Mutational analysis of a nanobody against elongation factor 1-beta

The target was elongation factor 1-beta, a nucleotide exchange factor in translation, from an unclassified Candidatus Micrarchaeota archaeon; the sequence may represent one domain. The site covered several strands and the loops and helix beside them.

Target sequence: MADVAITFKVLPQGIEEFESVKSEIAKMNPHSIGEEPIAFGFKAVRVTFVMGDEGGVDELEQKLGAITGVSSVDTVSVGRIN

Starting nanobody: QLQLVESGGGLVQPGGSLRLSCEASGSISPISLFAWYRQAPGKQRELVAWIGRKGRNNYADSVKGRFTISRDNAKNTVYLQMNSLRPEDTAIYYCAAIYLERGRFQEHWGKGTPVTVSS

This is the structural model for those sequences.
């Protein structure tokens, strides 16, 4: 059964919300989580999940978007992994 | 191909008001964040205010209570209402935008609009 790696970029609503947003995403047990500095002290969360290829990408995107303090969620890569 | 065009600058007396506008055109993605910067002669460019896609905003301490940032997502336009202007607000005001393109956040700048506050 093939796994899929999905990477999102999650933009908080403001600078103050970054740490709480990152903390909530970390509770979702991602494969990896990091940050992408942008400008003005503003940062995005870069997060990768690994899951089976039976679907669930849309549900995961919706869960991320529902986190308090999130401005946007963008799926930036999807790839099958061995 | 993103273009940012500022307008609304000019000469105004202390205590006066101006409203700056910045229209983004040529963008294929929604603008994630707009910001206003200013640069006075002989000084470094400084952040004035920013506003996110859902309207969350913040201001430099020197302008809080006097300036209001807003955006119209349908027009891809950001505004800066500047009230109670002071001579130290004299600067070139630049619009900046952050947007996602090909998986990376990009930053784009306008050419600026001059504001002079003088009696």
């Amino acid at each position: 059964m093939a796994d899929v790696a999905i990477t999102f970029k999650v933009l908080p609503q403001g600078i103050e919300e970054f740490e709480s947003v990152k903390s909530e995403i970390a509770k979702m047990n991602p494969h990896s989580i990091g940050e992408e500095p942008i400008a003005f002290g503003f940062k995005a969360v870069r997060v990768t999940f690994v899951m089976g290829d039976e679907g669930g990408v849309d549900e995961l995107e919706q869960k991320l978007g529902a986190i308090t303090g999130v401005s946007s969620v963008d799926t930036v890569s999807v790839g099958r992994i061995n | 191909q993103l273009q940012l065009v500022e307008s609304g600058g000019g000469l105004v007396q202390p205590g006066g008001s101006l409203r700056l506008s910045c229209e983004a055109s040529g963008s294929i993605s929604p603008i994630s964040l707009f910001a206003w910067y200013r640069q006075a002669p002989g000084k470094q460019r400084e952040l004035v205010a920013w506003i996110g896609r859902k309207g969350r905003n913040n201001y430099a301490d020197s302008v809080k209570g006097r300036f209001t940032i807003s955006r119209d997502n349908a027009k891809n336009t950001v505004y800066l209402q500047m009230n109670s202007l002071r001579p130290e607000d004299t600067a070139i005001y630049y619009c900046a935008a952050i947007y996602l393109e090909r998986g990376r956040f990009q930053e784009h700048w306008g050419k600026g609009t001059p504001v002079t506050v003088s009696s």

In the starting model, binder L33, A35, Y37, A96 and I98 surrounded target loop residue F40. CDR2 lay against target Q13 and its neighbours, while CDR3 crossed the strands bearing target K9, I38 and D74. Numbering is sequential along each chain and follows no antibody scheme, and all mutations were in the binder. All structures and outcomes here were computed, and none was measured experimentally.

1. G52->T with L100->M ranked better than the starting nanobody and became the working design. In CDR2, threonine rested against target Q13, where glycine had made no steady contact. In CDR3, leucine had reached only target D74, whereas the longer, flexible methionine also met K9 and V76. Either gain in packing could have accounted for the result.

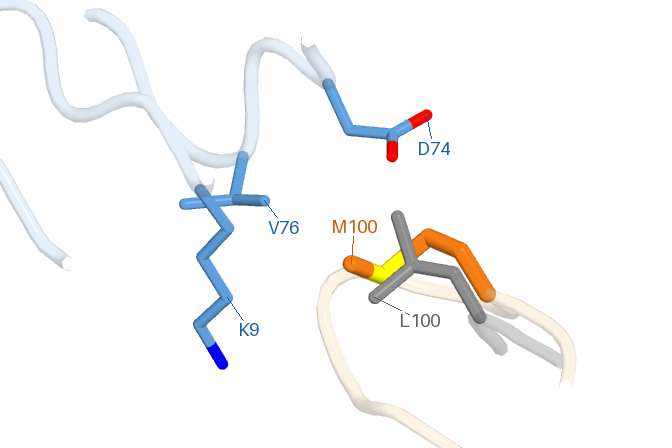
L100->M is shown with the old side chain in gray, the new one in orange and target K9, D74 and V76 in blue. The close-ups each come from a single predicted structure, whose polar contacts are dashed; the text goes by what most predictions agree on, which may be fewer bonds.

2. P30->R, L33->I, I98->V and F105->Y together were predicted to stabilize the complex and were carried forward. In CDR1, R30 grazed target S72, and I33 added target L11 to leucine's contacts with F40 and F42. In CDR3, V98 kept target I38 and F40 but lost A39, while Y105 lay against target K9, I38 and A44 as phenylalanine had. Broader hydrophobic packing at position 33 may have contributed, but no mutation was isolated.

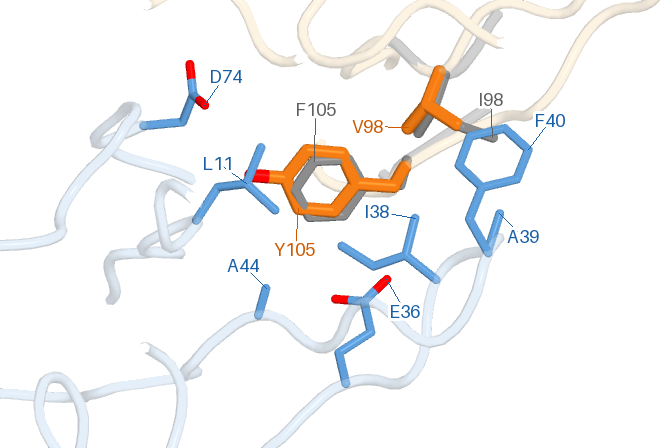
F105->Y and I98->V are shown with target L11, E36, I38, A39, F40, A44 and D74.

3. A96->V with E107->Y, both in CDR3, came out behind the working design and was dropped. Position 96 lost its faint contact with target F40. Y107 gave up glutamate's contact with F40 to pack against target I38 and A39 and hydrogen-bond to their backbone, and binder V98 lost target I38. The new bonds apparently did not repay the disturbed packing.

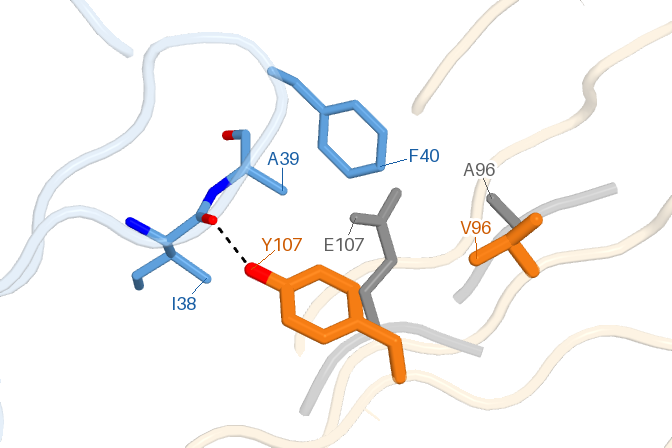
E107->Y and A96->V are shown beside target I38, A39 and F40.

4. V98->I with Y105->R ranked far worse and was not kept. The mutant could not be placed reliably on the target, so its contacts were unknown. Isoleucine had occupied position 98 in earlier designs, which cast more suspicion on R105: it replaced an aromatic ring with a positive charge near target K9 and the nonpolar I38 and A44.

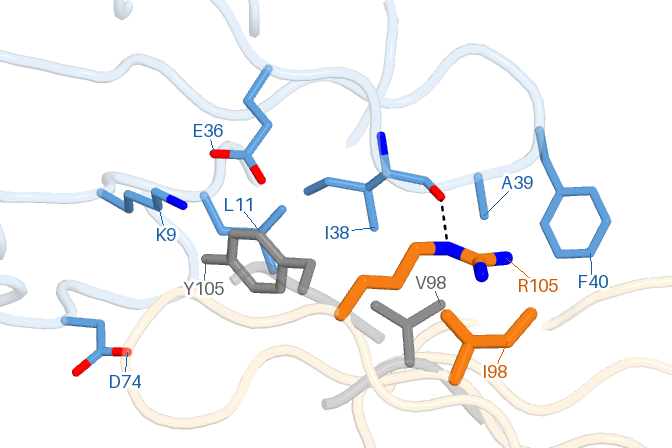
Y105->R and V98->I are shown with target K9, L11, E36, I38, A39, F40 and D74.

5. G103->R with Y105->W was expected to hurt binding, and the working design stood. In CDR3, R103 retained the backbone hydrogen bond to target K9, packed against target V76 and bonded to its backbone, while binder M100 lost V76. W105 kept target I38 but exchanged K9 and A44 for L11. The larger ring may have fitted less well, or arginine may have displaced methionine.

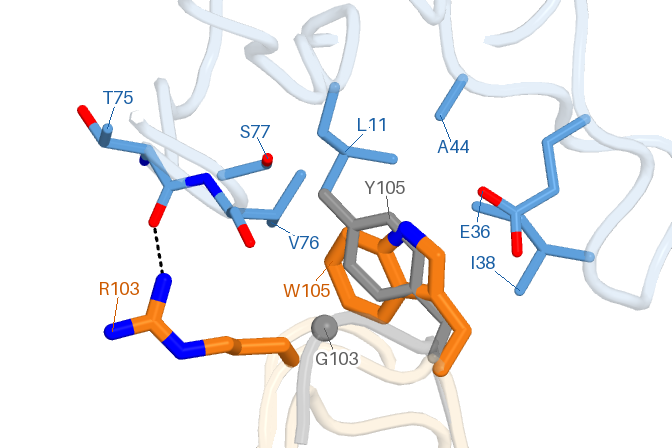
Y105->W and G103->R are shown with target L11, E36, I38, A44 and V76.

6. V98->L with E107->Y was inferior by the score and was set aside. Valine had packed against target I38 and F40, whereas leucine only brushed these and A39. Y107 kept target F40 and added A39. Tyrosine at 107 had now appeared in two unfavorable mutants, although the accompanying mutation loosened packing each time and could have been responsible.

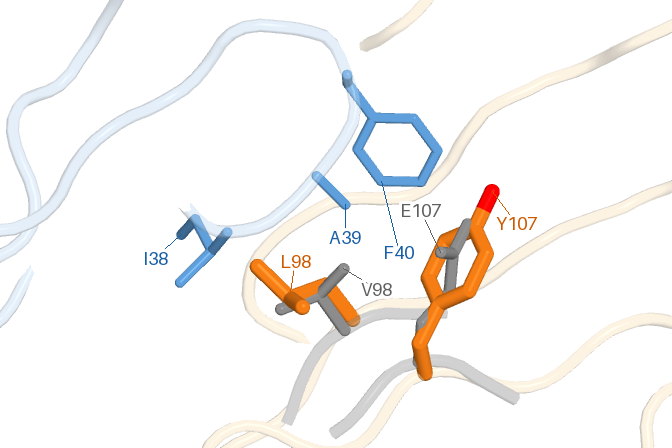
V98->L and E107->Y are shown beside target I38, A39 and F40.

7. R30->F with Y105->D was predicted to destabilize the complex greatly and was discarded. No dependable binding geometry emerged. R30 had only skimmed target S72, while Y105 had covered target K9, I38 and A44. A short, charged aspartate would be a poor substitute on that partly nonpolar surface, though an effect of F30 could not be excluded.

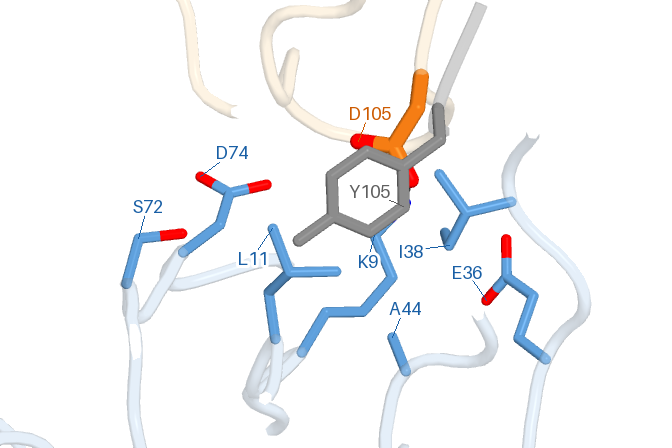
Y105->D is shown with target K9, L11, E36, I38, A44, S72 and D74.

8. M100->G alone came out far behind in the prediction, so methionine stayed. The model no longer settled on a clear arrangement of the two proteins. Glycine removed the side chain that had spanned target K9, D74 and V76, and it may also have made CDR3 too flexible to hold its shape.

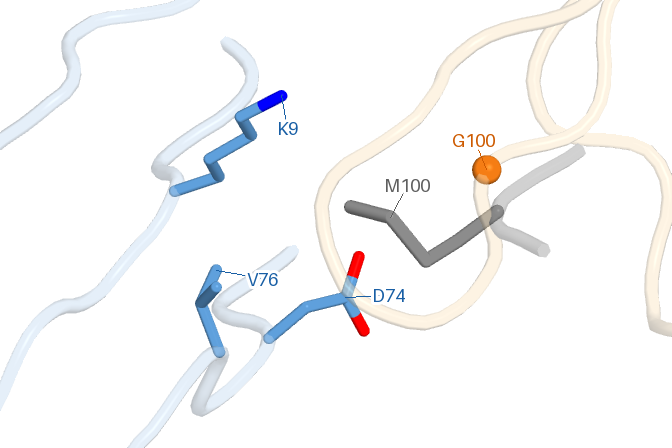
M100->G is shown beside target K9, D74 and V76.

9. S32->D in CDR1 ranked far better and entered the working design. Serine had made only marginal contact with target L11 and S72; aspartate packed against L11 and hydrogen-bonded to S72. Elsewhere, binder E107 gained target A39 and binder L47 lost target F40. The carboxylate's longer reach and ability to accept hydrogen bonds apparently outweighed its closeness to the like charge of target D74.

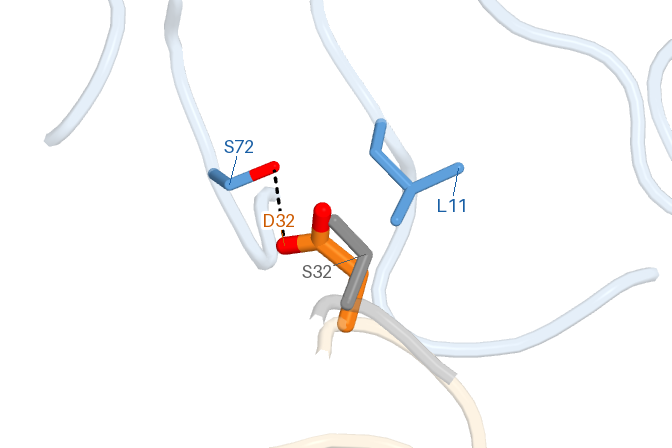
S32->D is shown beside target L11 and S72.

10. F34->W with R53->L was expected to help binding, and both mutations were retained. Neither aromatic residue at CDR1 position 34 touched the target steadily. In CDR2, leucine lost arginine's hydrogen bond to the backbone of target S71 and kept only a glancing contact. The contacts did not explain the improvement.

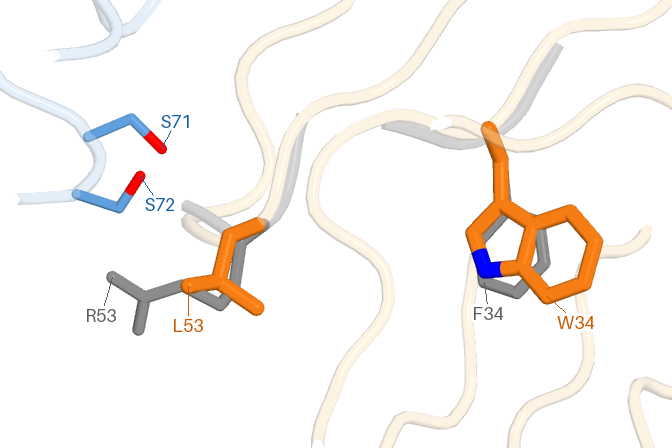
R53->L and F34->W are shown with target S71 and S72.

11. K54->G in CDR2 ranked about level with the working design and was not adopted. Lysine had hydrogen-bonded to the backbone of target V70 and leaned on target S71, while glycine made no lasting contact. Those interactions therefore seemed to contribute little on balance.

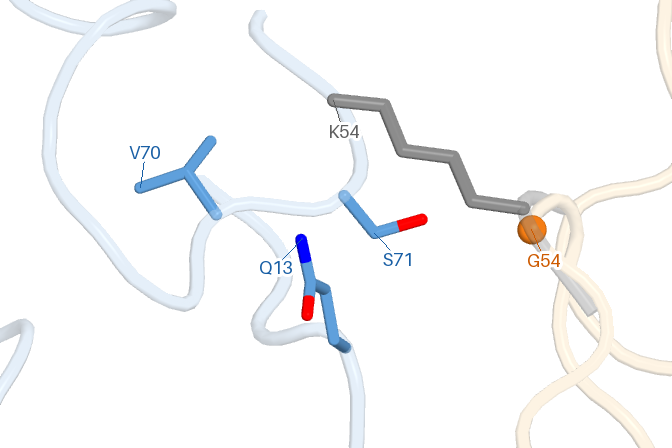
K54->G is shown with target Q13, V70 and S71.

12. V98->S left the predicted stability essentially unchanged, and valine was kept. Serine still met target F40 but no longer reached I38. A small polar residue was thus tolerated here, perhaps because binder Y105 also covered target I38.

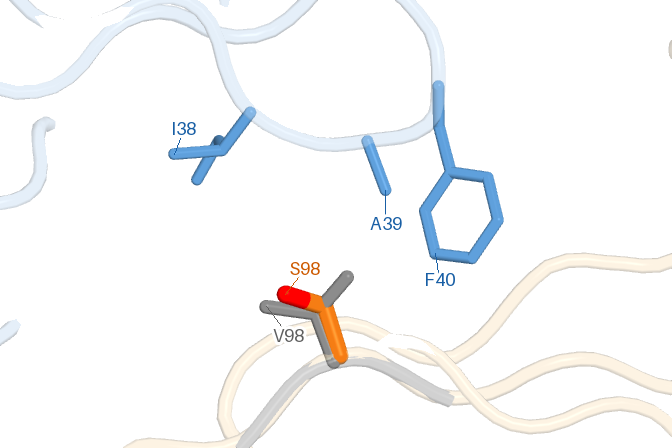
V98->S is shown beside target I38, A39 and F40.

13. T52->S was roughly equivalent by the score, so threonine remained. Serine preserved the hydrogen bond to the backbone of target Q13 but lost the packing against Q13 and F42. Binder D32 also no longer sat close to target D74. Either threonine's methyl group mattered little, or reduced charge repulsion offset its loss.

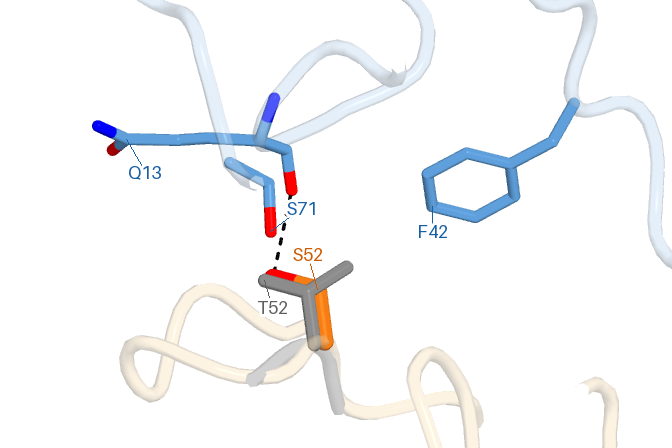
T52->S is shown with target Q13, F42 and S71.

14. I33->W with A35->Y, both in CDR1, was predicted to destabilize the complex severely and was rejected. W33 kept target L11 and F42 but lost F40, which Y35 contacted as alanine had. Binder L47 regained target F40, and binder Y105 gained target L11 and a backbone hydrogen bond to target E36. However, binder W50 lost target I15, and binder T52 lost both target F42 and its hydrogen bond to target Q13. The two bulky rings probably shifted the nanobody at the expense of CDR2.

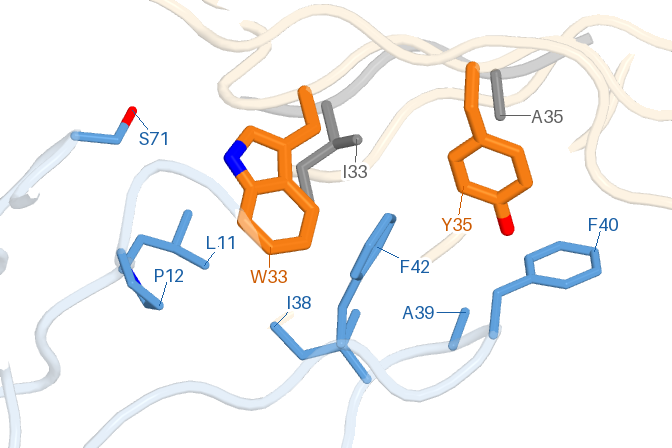
I33->W and A35->Y are shown with target L11, P12, I38, A39, F40, F42 and S71.

15. R30->W with I33->G was far inferior by the score and was not carried forward. Its position on the target was uncertain. In the working design, R30 by now formed a salt bridge with target D74, and I33 nestled among target L11, F40 and F42. Removing the charge, the hydrophobic side chain or both could have caused the decline.

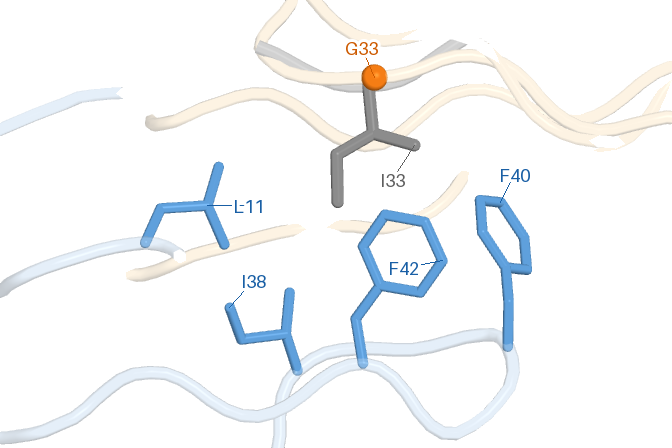
I33->G is shown with target L11, I38, F40 and F42.

16. K54->I with Y105->V ranked far worse, leaving the working design in place. No trustworthy model of the complex was obtained. Lysine's contacts with target V70 and S71 had appeared dispensable in mutant 11, so the likelier cause was that valine was too short to span target K9, I38 and A44. A penalty from I54 itself remained possible.

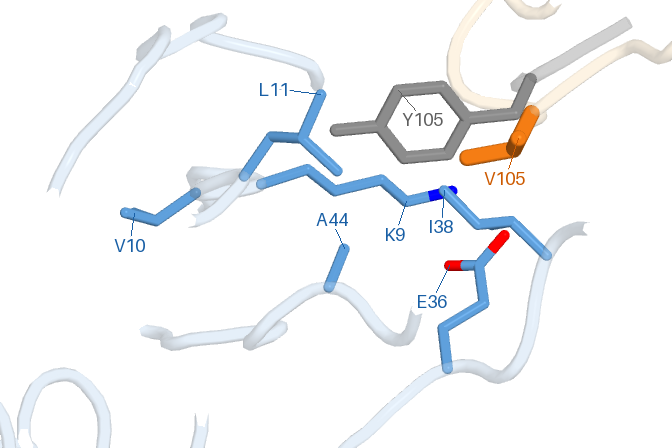
Y105->V is shown laid onto the earlier design's pose, with target K9, V10, L11, E36, I38 and A44.

The best design overall was mutant 10, which ranked far better than the starting nanobody and had a confidently predicted interface. It carried P30->R, S32->D, L33->I, F34->W, G52->T, R53->L, I98->V, L100->M and F105->Y.

Final sequence: QLQLVESGGGLVQPGGSLRLSCEASGSISRIDIWAWYRQAPGKQRELVAWITLKGRNNYADSVKGRFTISRDNAKNTVYLQMNSLRPEDTAIYYCAAVYMERGRYQEHWGKGTPVTVSS

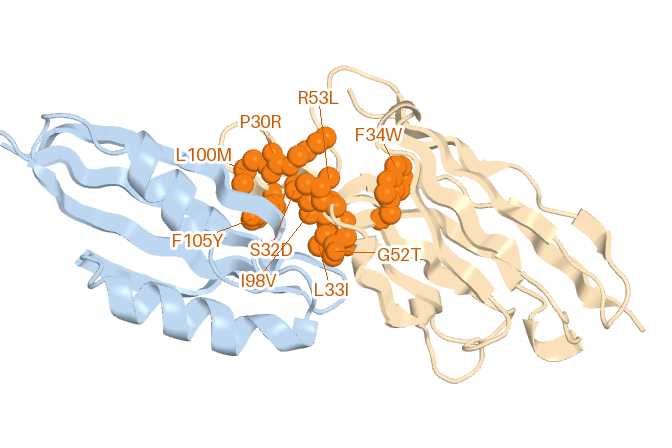
The whole final complex is shown with the target in pale blue, the binder in pale orange and the side chains that differ from the start as orange spheres.

Against this target, the predictions favored a largely hydrophobic surface around target L11, F40 and F42, built from binder I33, the small A35 and A96, and the aromatic Y37 and W50. Across the strands, they favored a long nonpolar side chain at binder position 100, over target K9, D74 and V76, and a single aromatic ring at 105, over target K9, I38 and A44. The clearest polar preference was aspartate at binder position 32, hydrogen-bonded to target S72. The final model also paired binder R30 and R56 with target D74 and E17, respectively, and bonded the backbone of binder G103 to target K9, although these links were not tested individually.

Binder positions 52 and 98 tolerated serine, and 54 tolerated glycine. The predictions argued directly against glycine at 100. On the weaker evidence of paired mutations, they also disfavored glycine at 33, bulky rings at 33 and 35, aromatic residues at 30, tyrosine at 107, and charged, short or oversized side chains at 105.